# Fitting an antibody to a mixed polar and aromatic site on Kbp

This site on the bacterial potassium binding protein Kbp posed a mixed chemical problem. A loop presented histidine, aspartate and lysine in close succession, while neighboring helices offered aromatic rings. An antibody Fv had to cover the nonpolar surface and also compensate for the water stripped from the polar groups.

Nothing was tested at the bench: all structures and effects on binding were computed.

Target sequence: MGLLSFIKGVGEKVFGSSEAQAAPADQLKKEAEKHGLDVSGVDVKVDGDKVTVTGKALSQEEAEKIILAMGNTMGVSQIDNQLAVTKEAEASNFYTVKKGDTLWKIAEHEYGAAHGKDYNKIFEANKPMLSHPDKIYPGQVLRIPRSPAPKPPRPEATTGGGARRPVRGDDN

Starting Fv: VH: QVQLVQSGAEVKKPGASVKVSCKAFGYTFTGHLMHWVRQAPGQGLEWVGWIDPKDGDTRYAQKFQGRVTMTRDTSISTAYMELSRLRSDDTAVYYCARDSYIDGASYLDYWGQGTMVTVSS VL: DIQMTQSPSSVSASVGDRVTIACQASQSIGDQVNWYQQRPGKAPQLLIYKASNLQSGVPSRFSGSGSGTDFTLTINSLQPEDFATYYCQQMISFPYTFGGGTKLEIK

Folding the sequences together gives this model.
């Protein structure tokens, strides 16, 4: 739960959205529903390019997917995730796709050079918003599940907009 | 049961365009990416790009960017590839091929019969 | 771009022989290699995906192995219908690339 940053001028075009402004709350909920996510217990407030999401989700995974489905829309710069989760689990790390990335390269970056083959873990963690591992785009924010191998110490992330969580319980 | 049926051979002059069709049978057309792969006479296979029939999204190999357009018509389960400003080195058989992503693997599991495109003066 | 280098470019063999075809990726691709068979005048057909998994309907005399950068396709007890060109392929990074092919000819 917390603040997650997005690239405002990037993402799915949704009715009522623009590069400067997020779509209305009901359209953001419809976007999550198009991906098969259960938003029946979810409330959304939109203030320009910032979105606040409250209510309940069944699991940490479902909550994170709902947030990404809404946040990866045109005009969203930040989501304040205040969802209560029925079945608690470890939060994922989040990664903003860079120009030239593939899921293989992201897996190498996040899990280590020998772990490009683990890219399908990232794909599965972002289904059903990702329908194919090739269908990523620069500025898209992805869930990165924790590696089964020990994670090496990493320099503090310096990418992206303000409310990144460089220290929130992101490992071990 | 899965089958991809392509349009017939084409003969074109340099500078013209060609549009090849690929009709899908035996599966949910919008559930799989459709790739286009070409093969010049006596040569190997070269990837051209793919289209996602669900939303029309595309990716093209850099060398075709600006000359290739991939489209689809979901009402008739048909994918199209149009290549413009043809040159003699575009002479090839053009294949459509279905993408599958299962068990952590991507592969092209079914191929059309191919469409010969000949570009000659 | 990831280059896929096949060897040999051609091989002559007799029915019943064991044939091995090599494929090398210019960088590690884990087990993410596919193999295709192309008979003369026909479209390619998938044989093997993810290095070692046989596509449905492919005879068990075909096998694949390898990981990282080095992969092999093996045909045990070669049959007349196996005379074709074989291609390896990667699909992890754009542009997707095939090996140059290995033509298997009857002796």
């Amino acid at each position: 739960m917390g603040l997650l940053s997005f690239i405002k001028g990037v993402g799915e075009k949704v009715f009522g959205s623009s590069e400067a402004q997020a779509a209305p709350a009901d359209q953001l909920k419809k976007e999550a529903e198009k991906h098969g996510l259960d938003v029946s217990g979810v409330d959304v407030k939109v203030d320009g390019d910032k979105v606040t999401v409250t209510g309940k989700a069944l699991s940490q995974e479902e909550a994170e997917k709902i947030i990404l489905a809404m946040g990866n829309t045109m005009g969203v710069s930040q989501i304040d995730n205040q969802l209560a989760v029925t079945k608690e689990a470890e939060a994922s790390n989040f990664y903003t796709v860079k120009k030239g990335d593939t899921l293989w390269k992201i897996a190498e970056h996040e899990y280590g050079a020998a772990h490009g083959k683990d890219y399908n873990k990232i794909f599965e963690a972002n289904k059903p918003m990702l329908s194919h591992p090739d269908k990523i785009y620069p500025g898209q924010v992805l869930r990165i599940p924790r590696s089964p191998a020990p994670k090496p110490p990493r320099p503090e992330a310096t990418t992206g907009g303000g409310a990144r969580r460089p220290v929130r319980g992101d490992d071990n | 049961q899965v089958q991809l049926v392509q349009s017939g051979a084409e003969v074109k002059k340099p500078g013209a365009s060609v549009k090849v069709s690929c009709k899908a049978f035996g599966y949910t057309f919008t559930g799989h990416l459709m790739h286009w792969v070409r093969q010049a006479p006596g040569q190997g296979l070269e990837w051209v790009g793919w289209i996602d029939p669900k939303d029309g999204d595309t990716r093209y190999a850099q060398k075709f960017q600006g000359r290739v357009t991939m489209t689809r018509d979901t009402s008739i389960s048909t994918a199209y590839m149009e290549l413009s400003r043809l040159r003699s080195d575009d002479t090839a058989v053009y294949y459509c091929a279905r993408d599958s992503y299962i068990d952590g693997a991507s592969y092209l599991d079914y191929w059309g019969q191919g469409t010969m495109v000949t570009v000659s003066s | 771009d990831i280059q896929m280098t096949q060897s040999p470019s051609s091989v002559s063999a007799s029915v019943g022989d064991r044939v091995t075809i090599a494929c090398q990726a210019s960088q590690s691709i884990g087990d993410q290699v596919n193999w295709y068979q192309q008979r003369p005048g026909k479209a390619p057909q998938l044989l093997i995906y993810k290095a070692s998994n046989l596509q449905s309907g492919v005879p068990s005399r075909f096998s694949g192995s390898g990981s990282g950068t080095d992969f092999t396709l093996t045909i045990n007890s070669l049959q007349p219908e196996d005379f074709a060109t074989y291609y390896c392929q990667q699909m992890i990074s754009f542009p997707y690339t095939f090996g140059g092919g290995t033509k298997l000819e009857i002796k």

Antibody residues are marked HC or LC for the heavy or light chain and are numbered sequentially along each, without an antibody numbering scheme. Unmarked residues belong to Kbp.

At the start, HC D52, HC D55 and HC D57 surrounded K135, HC W50 and LC Y96 hydrogen-bonded to D134, and HC L33 and HC D99 lay against H132. HC Y101, LC Q32 and LC I92 covered the aromatic side of the site. Each mutant was made from, and compared with, the working design, meaning the best one up to that point.

## LC I29→F

Predicted binding was reduced by LC I29→F. The isoleucine in CDR-L1 had only grazed W104, and with phenylalanine the antibody could not be placed reliably. So marginal a contact explained little, though the larger ring may have disturbed the loop's own packing.

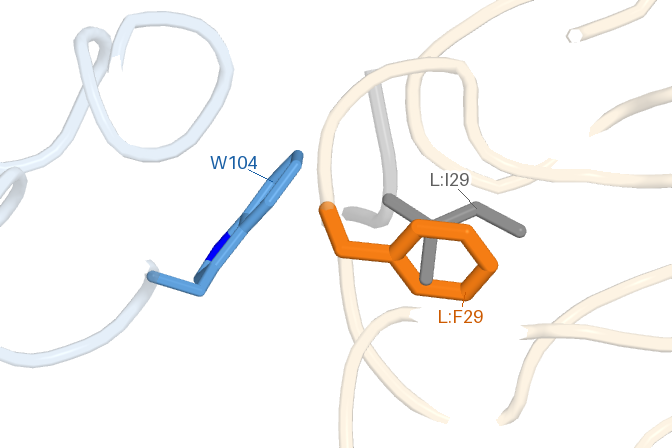
LC I29→F overlaid on the earlier pose, with the old side chain in gray, the new one in orange and Kbp W104 in blue. Throughout, dashed lines are the polar contacts of just the one model drawn; the text follows the consensus of the predictions, so the two can differ.

## HC L33→Q

The HC L33→Q mutant ranked worse. Leucine in CDR-H1 had rested against H132, whereas glutamine gave no dependable binding geometry. A flexible polar amide was probably a poor substitute for a hydrocarbon surface beside the imidazole ring.

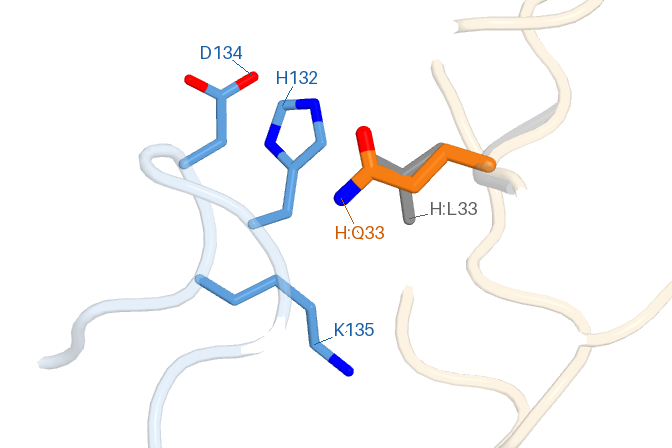
HC L33→Q overlaid on the earlier pose, with Kbp H132, D134 and K135.

## LC N53→T

LC N53→T was computed to be favorable and entered the working design. Neither asparagine nor threonine at this CDR-L2 position made a persistent contact with Kbp, so the contacts did not account for the gain.

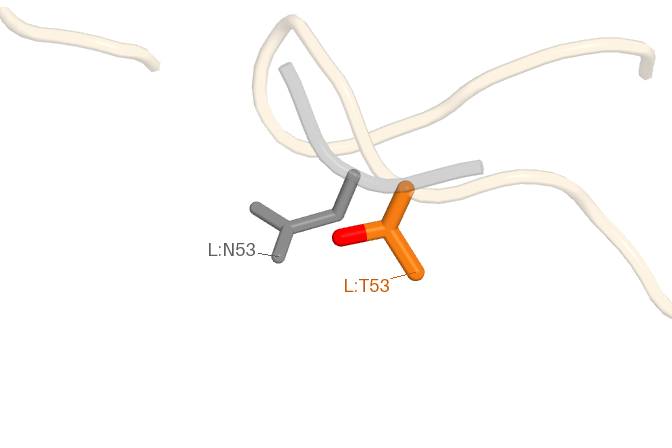
LC N53→T, with no Kbp residue near enough to be drawn.

## HC D99→L

With HC D99→L, predicted affinity was far lower. The CDR-H3 aspartate had both packed against H132 and hydrogen-bonded to it, and the leucine mutant had no well-defined pose. Leucine has a similar branched outline but cannot accept a side-chain hydrogen bond, which suggested that the histidine needed a polar partner here.

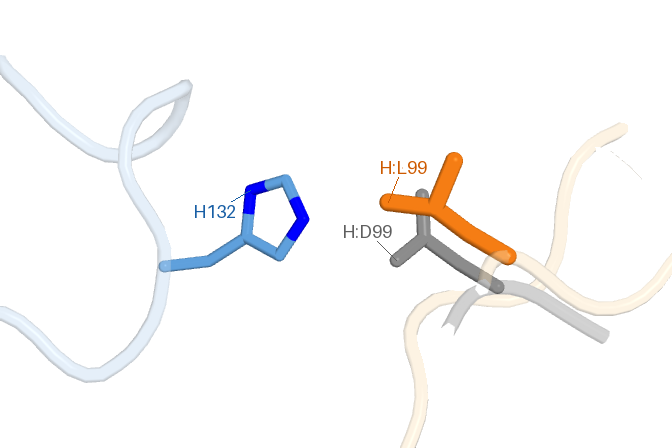
HC D99→L beside Kbp H132.

## LC S93→N

The modelled interface improved with LC S93→N, and the mutation was kept. Serine in CDR-L3 had made no lasting contact with the target, while asparagine hydrogen-bonded to T102 and lay against K105. The longer side chain apparently bridged a gap that the serine hydroxyl could not span.

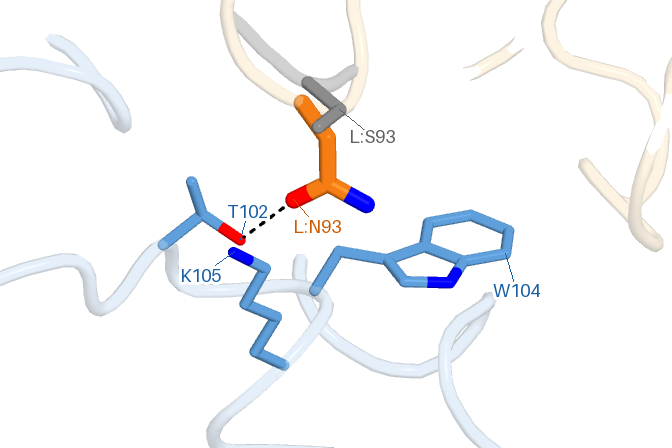
LC S93→N with Kbp T102, W104 and K105.

## HC D52→W

HC D52→W was computed to be unfavorable. The CDR-H2 aspartate had packed against K135 and formed a salt bridge with it. Tryptophan still touched K135 and also reached S131, but the charge pair was gone, the antibody shifted, and LC Q32 lost its packing against Y119. The added surface seemed not to repay those losses.

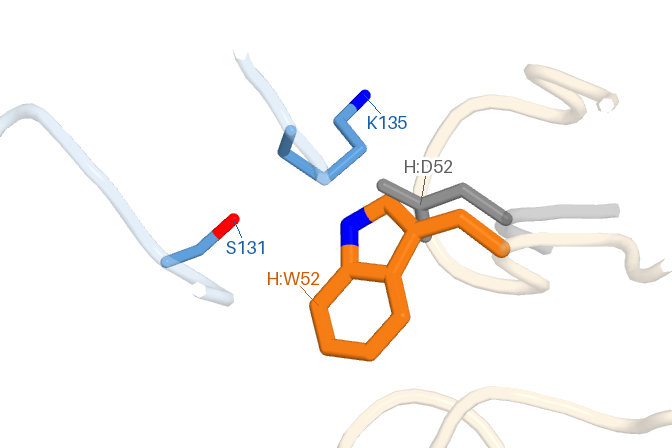
HC D52→W with Kbp S131 and K135.

## LC F94→E

LC F94→E ranked far worse. In the working design, this CDR-L3 phenylalanine lay across T102 and D134; with glutamate, no trustworthy complex emerged. The mutation removed a broad packing surface and would have put a carboxylate near the acidic D134, both plausible costs.

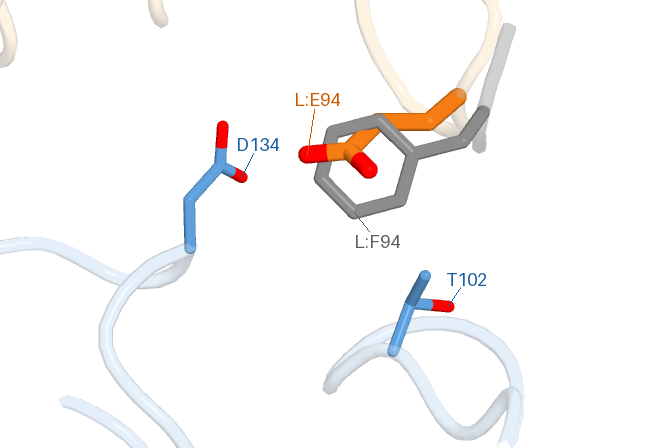
LC F94→E overlaid on the earlier pose, with Kbp T102 and D134.

## LC F94→I

Predicted binding was greatly reduced by LC F94→I. Isoleucine only brushed D134 and did not reproduce the ring's contact with T102, while LC N93 lost its packing against K105. Together with the glutamate mutant, this implied that hydrophobicity alone was insufficient and that the ring's reach and flat shape mattered.

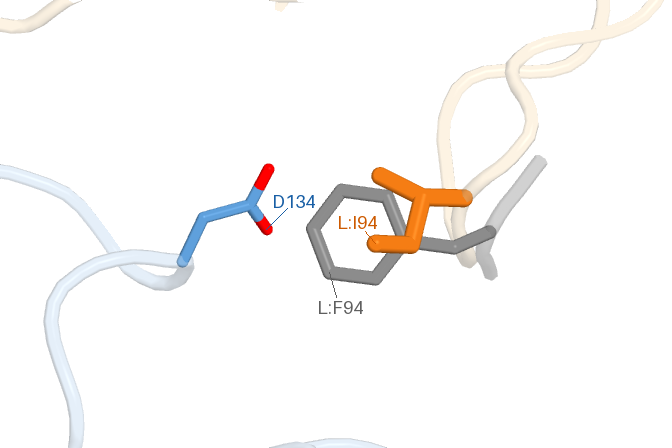
LC F94→I near Kbp D134, with the earlier antibody overlaid on the new pose.

## LC I29→E

The modelled interface deteriorated sharply with LC I29→E. The isoleucine's glancing contact with W104 gave way to an uncertain pose, and again seemed too slight to explain the result. Since both an aromatic and a charged replacement fared poorly, isoleucine may have supported CDR-L1 from within, where a charge would be especially costly.

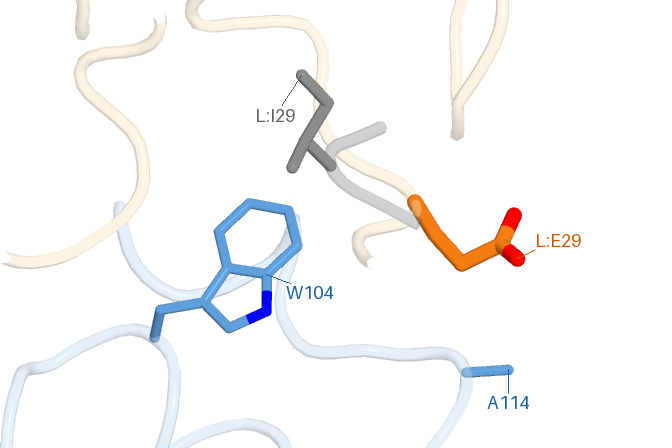
LC I29→E with Kbp W104 and A114.

## LC I92→Y

For LC I92→Y, predicted affinity was much lower. Isoleucine in CDR-L3 had sat against the indole of W104, and the tyrosine mutant could not be positioned with confidence. A long, rigid phenol was probably too large for the space beside this helix.

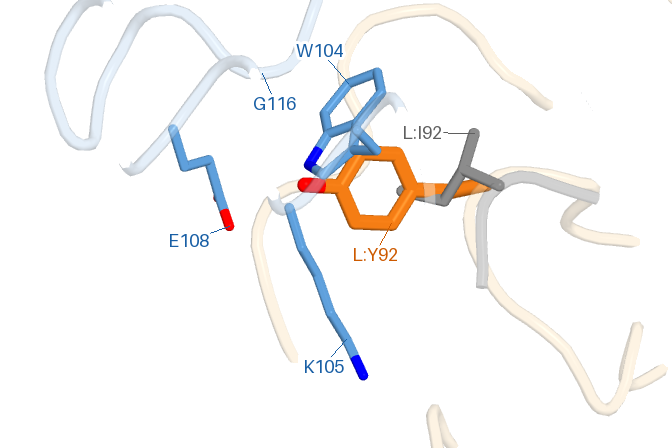
LC I92→Y overlaid on the earlier pose, with Kbp W104, K105, E108 and G116.

## HC Y101→W

HC Y101→W was computed to be strongly unfavorable. The CDR-H3 tyrosine had nestled against Y119, F123 and P133 and hydrogen-bonded to N120. Tryptophan kept those packing partners and added H132, but lost the bond to N120, and the pose moved. The bulkier ring may have fitted only at the expense of the surrounding geometry.

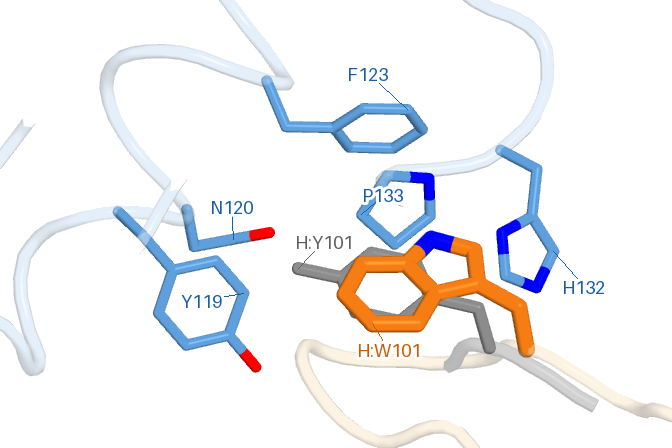
HC Y101→W among Kbp Y119, N120, F123, H132 and P133.

## LC I92→N

The LC I92→N mutant ranked far worse. Where isoleucine had packed against W104, asparagine left the complex without a reliable arrangement. Excess bulk could hardly be blamed this time, so the likelier cause was the loss of nonpolar surface against the indole.

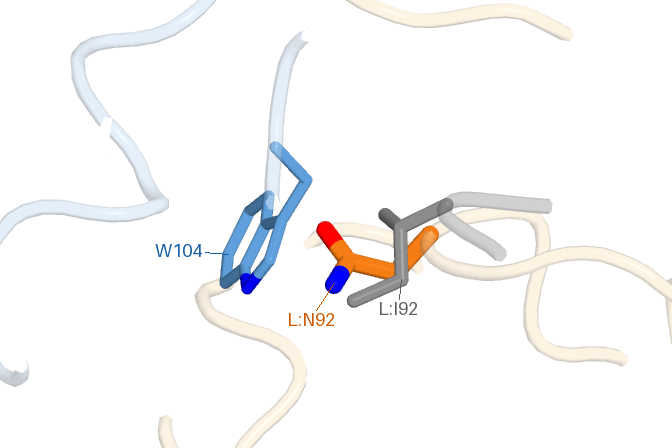
LC I92→N overlaid on the earlier pose, beside Kbp W104.

## HC L33→T

HC L33→T greatly reduced predicted binding. Leucine's contact with H132 was replaced by no convincing pose. Threonine is shorter and more polar, and taken with the glutamine result, this suggested that the position needed both reach and nonpolar character.

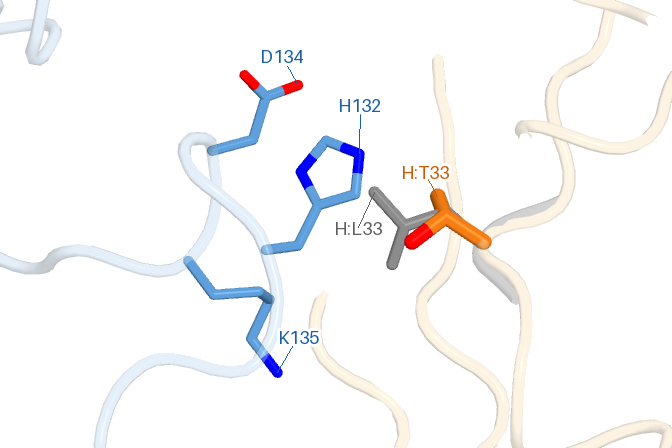
HC L33→T overlaid on the earlier pose, with Kbp H132, D134 and K135.

## LC Y96→K

Predicted affinity was higher with LC Y96→K, which joined the working design. The CDR-L3 tyrosine had hydrogen-bonded to D134, and lysine formed a salt bridge with the same residue. A positive charge on a flexible chain presumably complemented the carboxylate better than a neutral hydroxyl had.

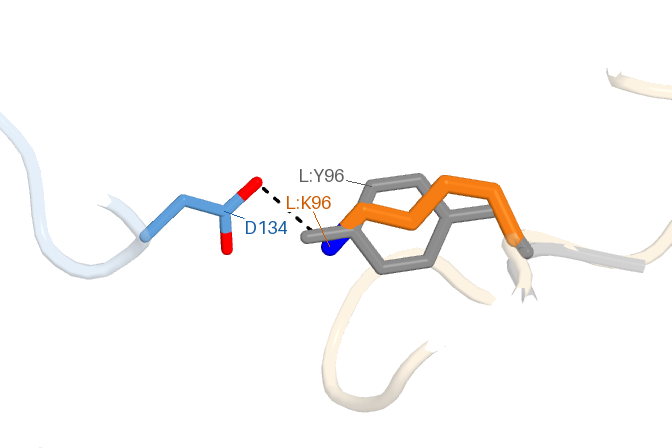
LC Y96→K beside Kbp D134, with the earlier antibody overlaid on the new pose.

## LC I92→V

LC I92→V left predicted binding essentially unchanged, and the working design retained isoleucine. Valine preserved the packing against W104, although LC Q32 lost its own contact with that ring. Set beside tyrosine and asparagine, this pointed to a preference for a compact aliphatic side chain, with some latitude in length.

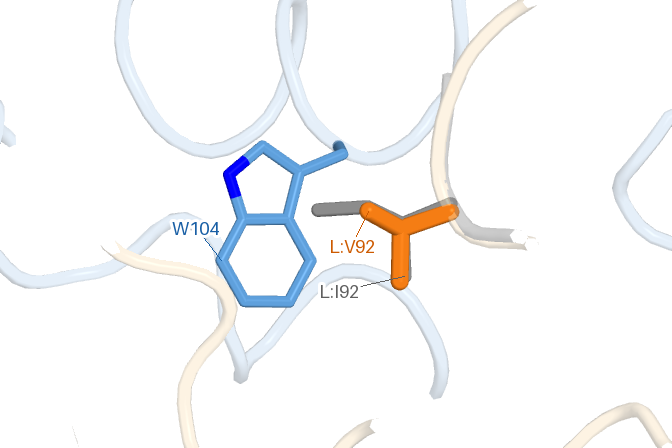
LC I92→V beside Kbp W104.

## HC Y101→G

HC Y101→G ranked about the same and was not carried forward. Glycine gave up the tyrosine's contacts with Y119, N120, F123 and P133 and merely skimmed S131 and H132. The antibody also shifted, and LC Q32 no longer packed against W104. The contacts did not explain why so much could be lost at no clear cost. The result did suggest that tryptophan had suffered more from its bulk than from the missing hydrogen bond.

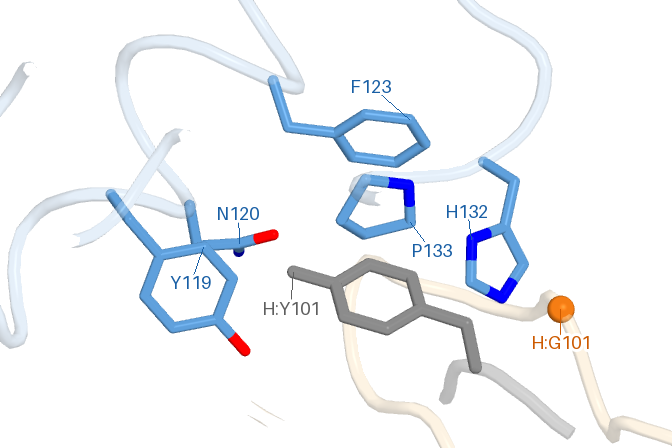
HC Y101→G among Kbp Y119, N120, F123, H132 and P133.

## LC N53→T + LC S93→N + LC Y96→K

The best design combined LC N53→T + LC S93→N + LC Y96→K with the original heavy chain. It ranked far better than the start, and its interface was predicted with confidence.

Final Fv: VH: QVQLVQSGAEVKKPGASVKVSCKAFGYTFTGHLMHWVRQAPGQGLEWVGWIDPKDGDTRYAQKFQGRVTMTRDTSISTAYMELSRLRSDDTAVYYCARDSYIDGASYLDYWGQGTMVTVSS VL: DIQMTQSPSSVSASVGDRVTIACQASQSIGDQVNWYQQRPGKAPQLLIYKASTLQSGVPSRFSGSGSGTDFTLTINSLQPEDFATYYCQQMINFPKTFGGGTKLEIK

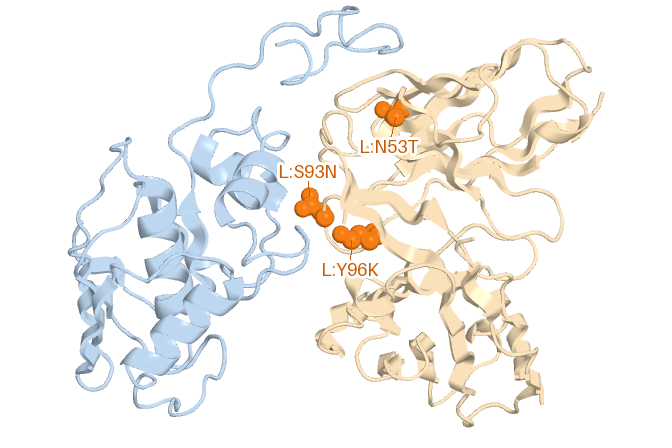
The whole final complex, with Kbp in pale blue, the antibody in pale orange and the side chains that differ from the start as orange spheres.

## What the predictions favored at this site

Along the Kbp loop, the predictions favored complementary charge backed by close packing. K135 was met by the acidic cluster of HC D52, HC D55 and HC D57. D134 was best served by a cation, LC K96, alongside the hydrogen bond from HC W50 and the aromatic ring of LC F94, while HC R59 bonded to the backbone of D134 and I136. H132 was suited by a hydrogen-bond acceptor at HC D99 and a sufficiently long nonpolar side chain at HC L33.

Toward the helices, the predictions favored isoleucine or valine at LC 92 against W104, and asparagine at LC 93 to reach T102. LC Q32 and the backbone of HC G104 supplied hydrogen bonds to Y119. HC 101 accepted tyrosine or glycine, so its extensive contacts overstated its apparent importance. Conversely, LC I29 and LC T53 were preferred despite little or no contact with Kbp.

The changes to avoid, by these predictions, were added bulk at HC 52, HC 101, LC 29 or LC 92; polar or charged replacements at HC 33, LC 29, LC 92 or LC 94; and hydrocarbon chains in place of the HC D99 carboxylate or the LC F94 ring.